The target is a glutathione S-transferase from Hyphomicrobiales, possibly a single domain of the full protein. Its binding site is largely helical, combining a loop and helix near the N-terminus with a long helical stretch near the C-terminus.

Target sequence: MTQDFRPVVYLKNGCPFCFKLRVALLEMGSIDEVEIRTFSSGTPEEAAIRERLSGRVEKVSFPVVEISPDEFRTESDELIAHFAGQKQIDPSTLPTLQAYIDGPFAKLQQLFRENRDLKKEVSA

Starting design, a 92-residue minibinder: GSEDEEEEDLDEDDWEDAEDDEGVEDPVEEFMQVFRRWLKLVAKLIGRLLKAAKTEKQRKAAEELVKELFEMFFSIFLKELEELRELRRKKG

Computed backbone of the complex, before any changes:
Amino acid sequence: MTQDFRPVVYLKNGCPFCFKLRVALLEMGSIDEVEIRTFSSGTPEEAAIRERLSGRVEKVSFPVVEISPDEFRTESDELIAHFAGQKQIDPSTLPTLQAYIDGPFAKLQQLFRENRDLKKEVSA
Amino acid sequence: GSEDEEEEDLDEDDWEDAEDDEGVEDPVEEFMQVFRRWLKLVAKLIGRLLKAAKTEKQRKAAEELVKELFEMFFSIFLKELEELRELRRKKG
């Protein structure tokens, strides 16, 4: 019996993977079924969250969801699949989520790859 | 009747062409291409986000997502592009 625990979703402001999960939750109608907690990089809030997660996940990363008291899961695609499964939704059918993934998100990843490759060439 | 489907609307072919443009010599010109294409995709995404919001609470959530799209642009896209421009200057 799950009493009244509402999953808590920790989202880092400006994180494209956190954005991906938020879009999915909105499009699936799940926003009202979770508690969203956002924070900014370099704040005491981020530090407190990272300390609480230490030892409870293999690698601290965001987004992260507390699915039951003190039980945390990471990896945005796995989290999306988890919430989609609860509603029997196939995430690949969500046109808004796919527009983000195939559009702005994909272009951001391209820039990250190009920047990384150029850094290797400079050797500095 | 004219066939207006060839105009500047974004599609997946535009993104693939950008990935094949290893011949682009100037990072500033590359940024302007990416920026223009990104804006078109963002406009499409904003429309879909607002359409997906059926309730007042969902509408508020969609508005926050639109705001975050612009914050991602300034905190991520511009930072990464500036690093690329600086690396190019050091390389010569």

All structures and effects on binding described here are computed, and none has been measured. Each trial mutates the working design, meaning the best so far, and is compared with it.

Trial 1 introduces L45->M/R48->H in binder helix 2, where L45 rests against target F19 and Y100, and R48 against P95 and T96. The pair is predicted to be neutral and is not kept. The binder shifts, placing M45 against target V23, T96, A99 and Y100, while H48 adds A99 and a backbone hydrogen bond to T96. The new contacts appear to be worth about as much as the old.

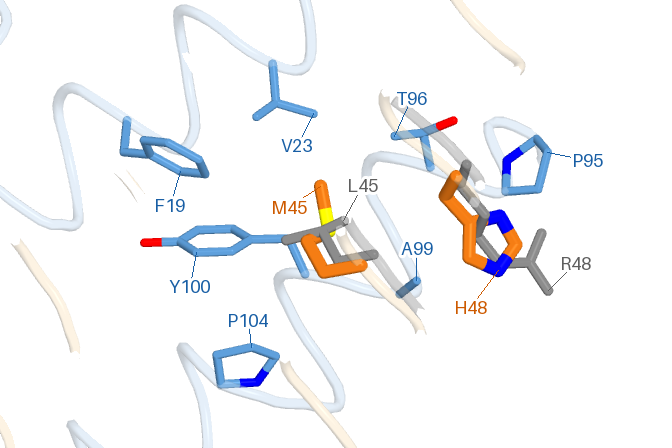
L45->M/R48->H, with old side chains in gray, new ones in orange and target residues, including F19, T96 and Y100, in blue. Each close-up shows one of several predicted models, with close polar atoms joined by dashes; the text goes by what most predictions agree on, which may be fewer bonds.

Trial 2 makes A61->R/L87->Q in helix 3. Binder A61 only grazes target L26, whereas L87 lies against L118, K119 and V122. Predicted affinity decreases sharply, and the binder can no longer be placed reliably. Crowding by the arginine or loss of the nonpolar leucine could be responsible, but the two cannot be separated.

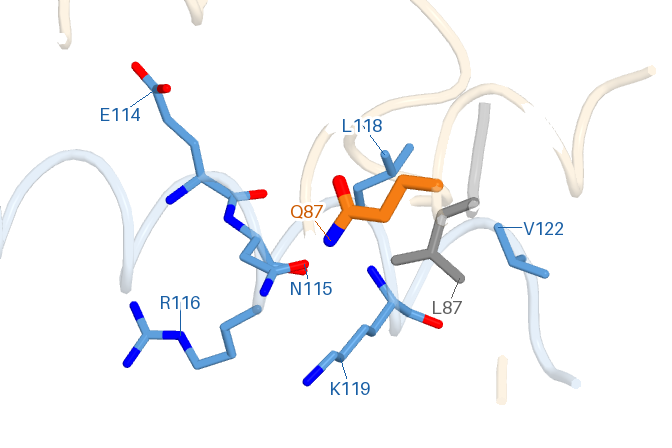
L87->Q laid onto the earlier design's pose, near target L118, K119 and V122.

Trial 3, E83->T/L87->R, replaces a glutamate that forms a salt bridge with target K119, along with the leucine beside L118, K119 and V122. The variant comes out behind in the prediction. In a shifted pose, T83 hydrogen bonds to target N115 and both new residues touch L118, but neither engages K119. Binder F77 also leaves target L108 and L111, so the cost may be both electrostatic and hydrophobic.

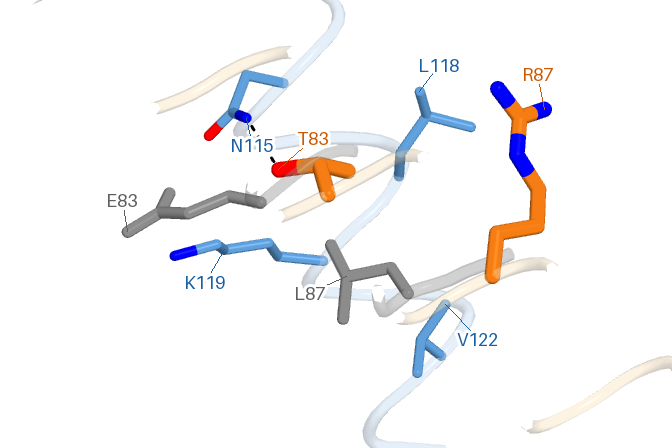
E83->T/L87->R with target N115, L118, K119 and V122.

In trial 4, I76->L/L87->R, the same leucine changes together with a helix 3 isoleucine that sits among target P16, L108 and F112. The pair is predicted to weaken binding greatly, and no dependable pose emerges. Although isoleucine and leucine branch differently and may fit this patch differently, the accompanying arginine prevents assigning the loss to position 76.

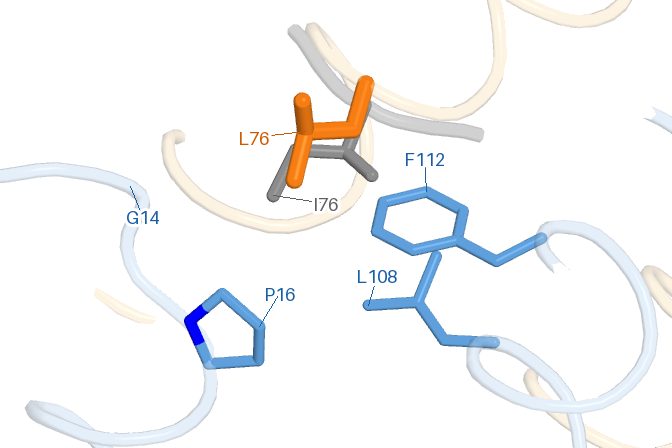
I76->L laid onto the earlier design's pose, with target G14, P16, L108 and F112.

Trial 5 tests F35->M/K91->L. Binder F35, in helix 2, has no consistent target contact, and K91, at the end of helix 3, forms a salt bridge with E121. Predicted affinity increases substantially, and the variant becomes the working design. L91 settles against target L118, E121 and V122, and binder E83, L84 and L87 gain contacts with N115. Covering this nonpolar patch plausibly secures the helix end better than an exposed ion pair does. M35 makes no lasting contact, although an indirect contribution remains possible.

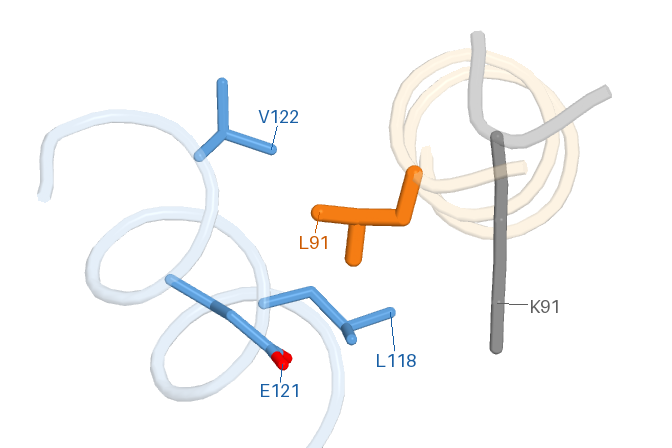
K91->L with target L118, E121 and V122, the old binder laid onto the new pose.

Trial 6 applies L45->V/L49->F to helix 2, where L45 touches target F19 and Y100 and L49 touches V23 and T96. These mutations are predicted to destabilize the complex severely. The binder moves, leaving V45 on target T96 and F49 on L26, while binder W38 and L41 lose contacts around target G103, P104 and K107. The bulkier ring, the β-branched valine or both may displace the helix.

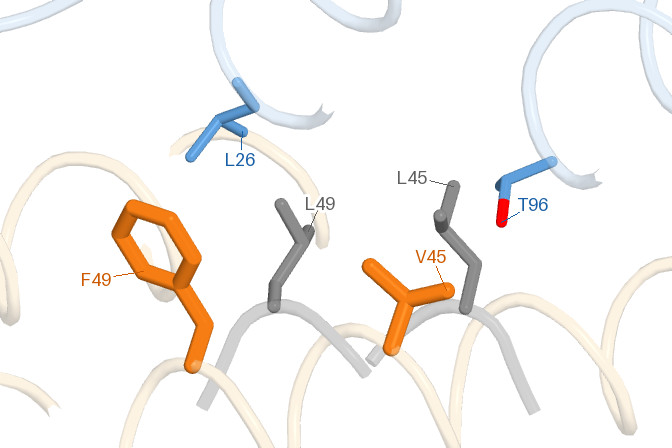
L45->V/L49->F with target L26 and T96, the old binder laid onto the new pose.

Trial 7 is the single mutation E83->N, at a binder residue that touches target N115 and pairs with K119. It is predicted to be strongly deleterious. The shorter, uncharged asparagine holds no stable contact with the target. Glutamate's reach and negative charge therefore seem important here, which agrees with the earlier variant carrying threonine.

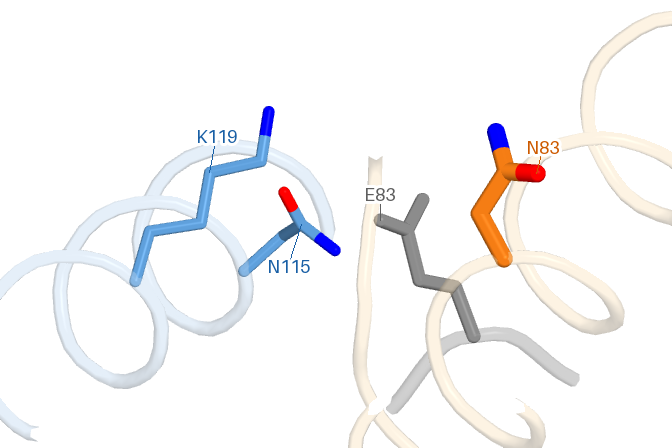
E83->N with target N115 and K119.

Trial 8 brings A62->L/R88->F into helix 3. Binder A62 lightly brushes target L26, and R88 forms a salt bridge with E114. The variant comes out far behind in the prediction, with no trustworthy placement on the target. Added bulk at position 62 and the loss of charge at 88 are both possible causes, but there are no new contacts to judge from.

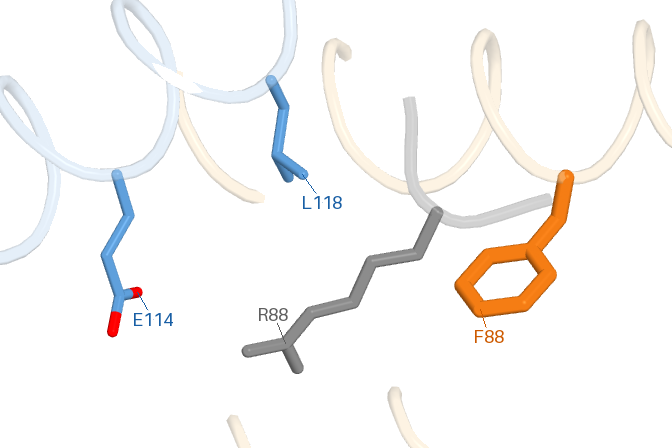
R88->F laid onto the earlier design's pose, with target E114 and L118.

Trial 9, L65->I, alters a helix 3 leucine nestled among target F19, R22, V23 and L26. Predicted affinity decreases steeply. I65 retains only L26 and the binder repositions, so that its W38 and L41 lose contacts even as its E30 gains a salt bridge with target K107. Because the two side chains match in size and are both nonpolar, shape is the likely explanation: branching nearer the backbone seems to suit this surface poorly.

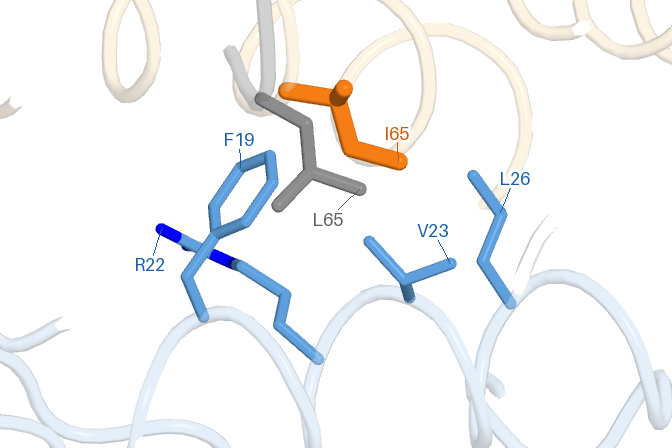
L65->I with target F19, R22, V23 and L26.

Trial 10 combines changes on both contact helices, L41->Y/L87->A. Binder L41 lies over target G103, P104 and K107, and L87 over N115, L118 and K119. The combination is predicted to weaken binding considerably. Y41 keeps the same partners, whereas A87 reaches only L118. This points to the shortened side chain at 87, though an awkward fit of the tyrosine cannot be excluded.

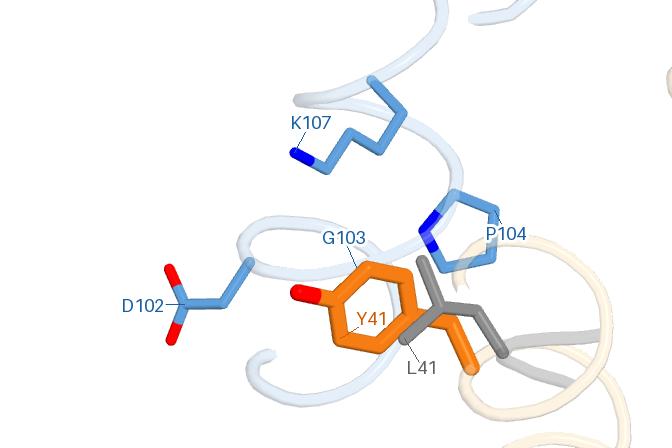
L41->Y with target D102, G103, P104 and K107.

Trial 11 makes F31->D/L84->K. Binder F31, in helix 2, has no persistent partner on the target, and L84, in helix 3, contacts E114 and N115. The pair is predicted to be beneficial and is carried forward. K84 lies along target L111 and forms a salt bridge with E114, taking over from binder R88, while binder K90 gains contact with V122. Lysine may suit this spot because its aliphatic stem and charged tip each find a partner. D31 does not engage the target, and its share of the gain is unknown.

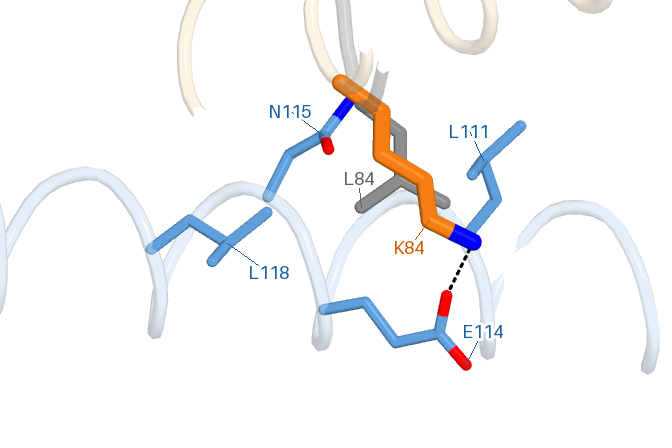
L84->K with target L111, E114, N115 and L118.

Trial 12, G1->S, changes the binder's first residue, which lies in a loop without regular target contact. Predicted affinity is essentially unchanged, and the working design stays as it is. The serine likewise finds no partner, as might be expected outside the interface, and a new contact between binder F77 and target K107 brings no evident benefit.

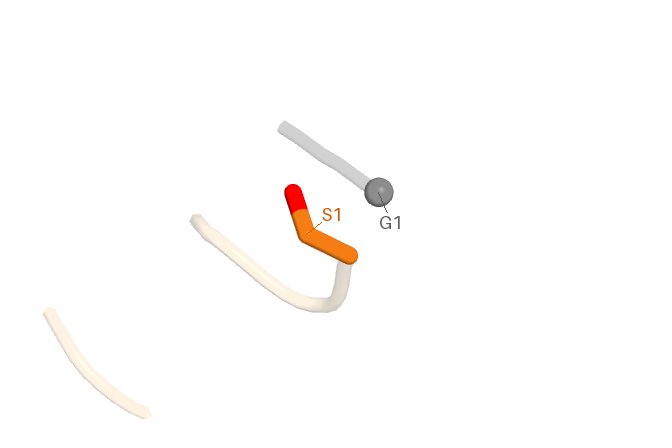
G1->S, the old binder laid onto the new pose, with no target residue near enough to be drawn.

Trial 13 tests E3->A/K90->L. Binder E3 is a loop residue with no consistent contact, and K90 touches target V122 from helix 3. The variant comes out level in the prediction and is set aside. A3 remains unengaged and L90 only skims V122, suggesting that this peripheral contact contributes little.

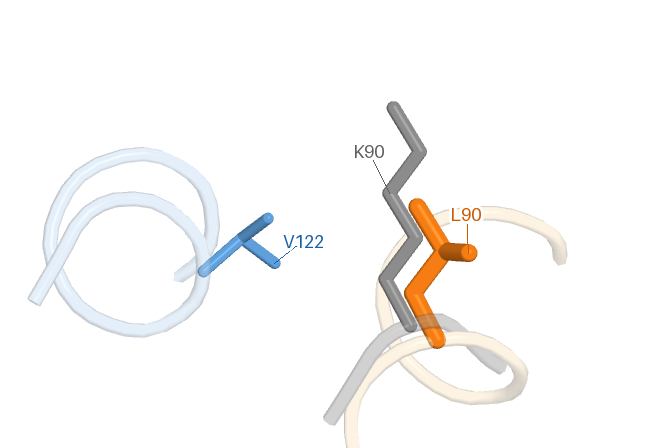
K90->L with target V122.

Trial 14 introduces E68->D/I76->N in helix 3. E68 hydrogen bonds to the backbone of target G14, touches F19 and pairs with R22, while I76 contacts P16, L108 and F112. The mutations are predicted to be neutral together and are not adopted. D68 keeps G14 and F19 but loses the salt bridge, and N76 keeps L108 and adds its own hydrogen bond to the G14 backbone. That bond may offset the lost interactions.

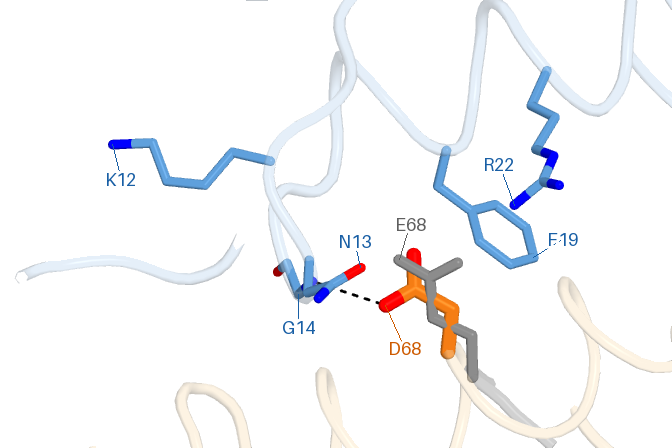
E68->D with target K12, N13, G14, F19 and R22.

Trial 15, L41->K, replaces the helix 2 leucine that covers target G103, P104 and K107. It is predicted to destabilize the complex. K41 still touches G103 and P104 but no longer K107, plausibly because the two positive charges repel each other.

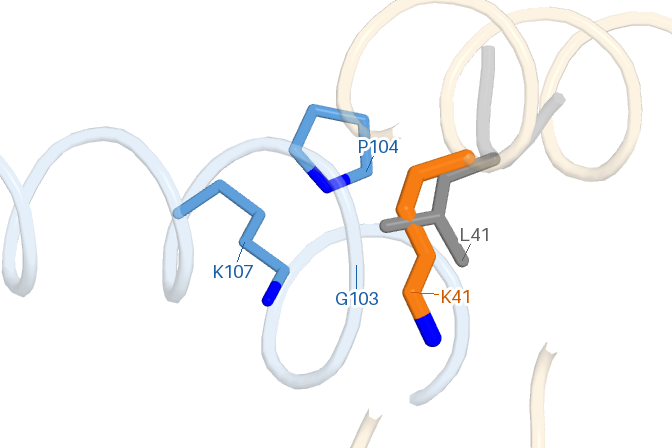
L41->K with target G103, P104 and K107.

Trial 16 is L45->S, at a helix 2 leucine that now rests on target A99 and Y100. The mutation is predicted to strengthen binding and joins the working design. S45 hydrogen bonds to target T96, and the binder shifts: its L41 leaves G103, P104 and K107, while its D31 forms a salt bridge with K107 but also approaches the like-charged E114. The hydrogen bond and the reseated helix probably act together. Smaller size alone may not suffice, since valine did not help when paired with L49->F, and neither valine nor methionine offers a hydroxyl.

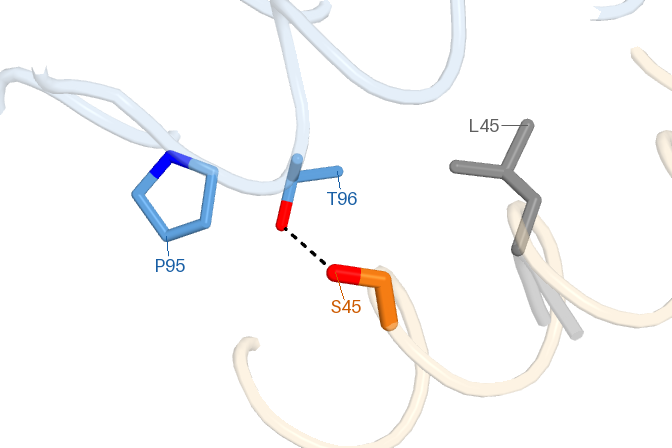
L45->S with target P95 and T96, the old binder laid onto the new pose.

The best design overall carries F31->D/F35->M/L45->S/L84->K/K91->L. It comes out far ahead of the starting design in the prediction, and its interface is modelled with confidence.

Final sequence: GSEDEEEEDLDEDDWEDAEDDEGVEDPVEEDMQVMRRWLKLVAKSIGRLLKAAKTEKQRKAAEELVKELFEMFFSIFLKELEEKRELRRKLG

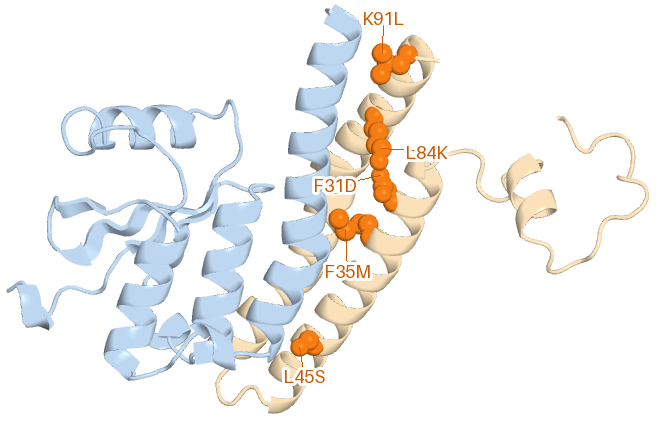
The whole final complex, with the target in pale blue, the binder in pale orange and side chains that differ from the start as orange spheres.

Against this target, the predictions favor a long helix 3 with well-fitted nonpolar side chains and complementary charges alongside them. The clearest preferences are leucine at binder position 65, against target F19, R22, V23 and L26, and glutamate at 83, opposite K119. Paired mutations suggest, less directly, leucines at 87 and 91 for the target surface from L118 to V122, and lysine at 84 for L111 and E114. Binder M72, I76 and F77 cover the intervening hydrophobic surface, while E68 and E80 hydrogen bond to target G14 and N115, respectively. Aspartate at 68 and asparagine at 76 are tolerated together.

On helix 2, the predictions favor a small hydrogen-bonding residue at 45, facing target T96. In the resulting pose, binder M35, W38, L39 and V42 gather around target P104, and D31 pairs with K107. They disfavor isoleucine at 65, a short neutral residue at 83 and lysine at 41. Replacing L87 or enlarging A61, A62 or L49 also accompanies predicted losses, although each is tested only alongside another mutation.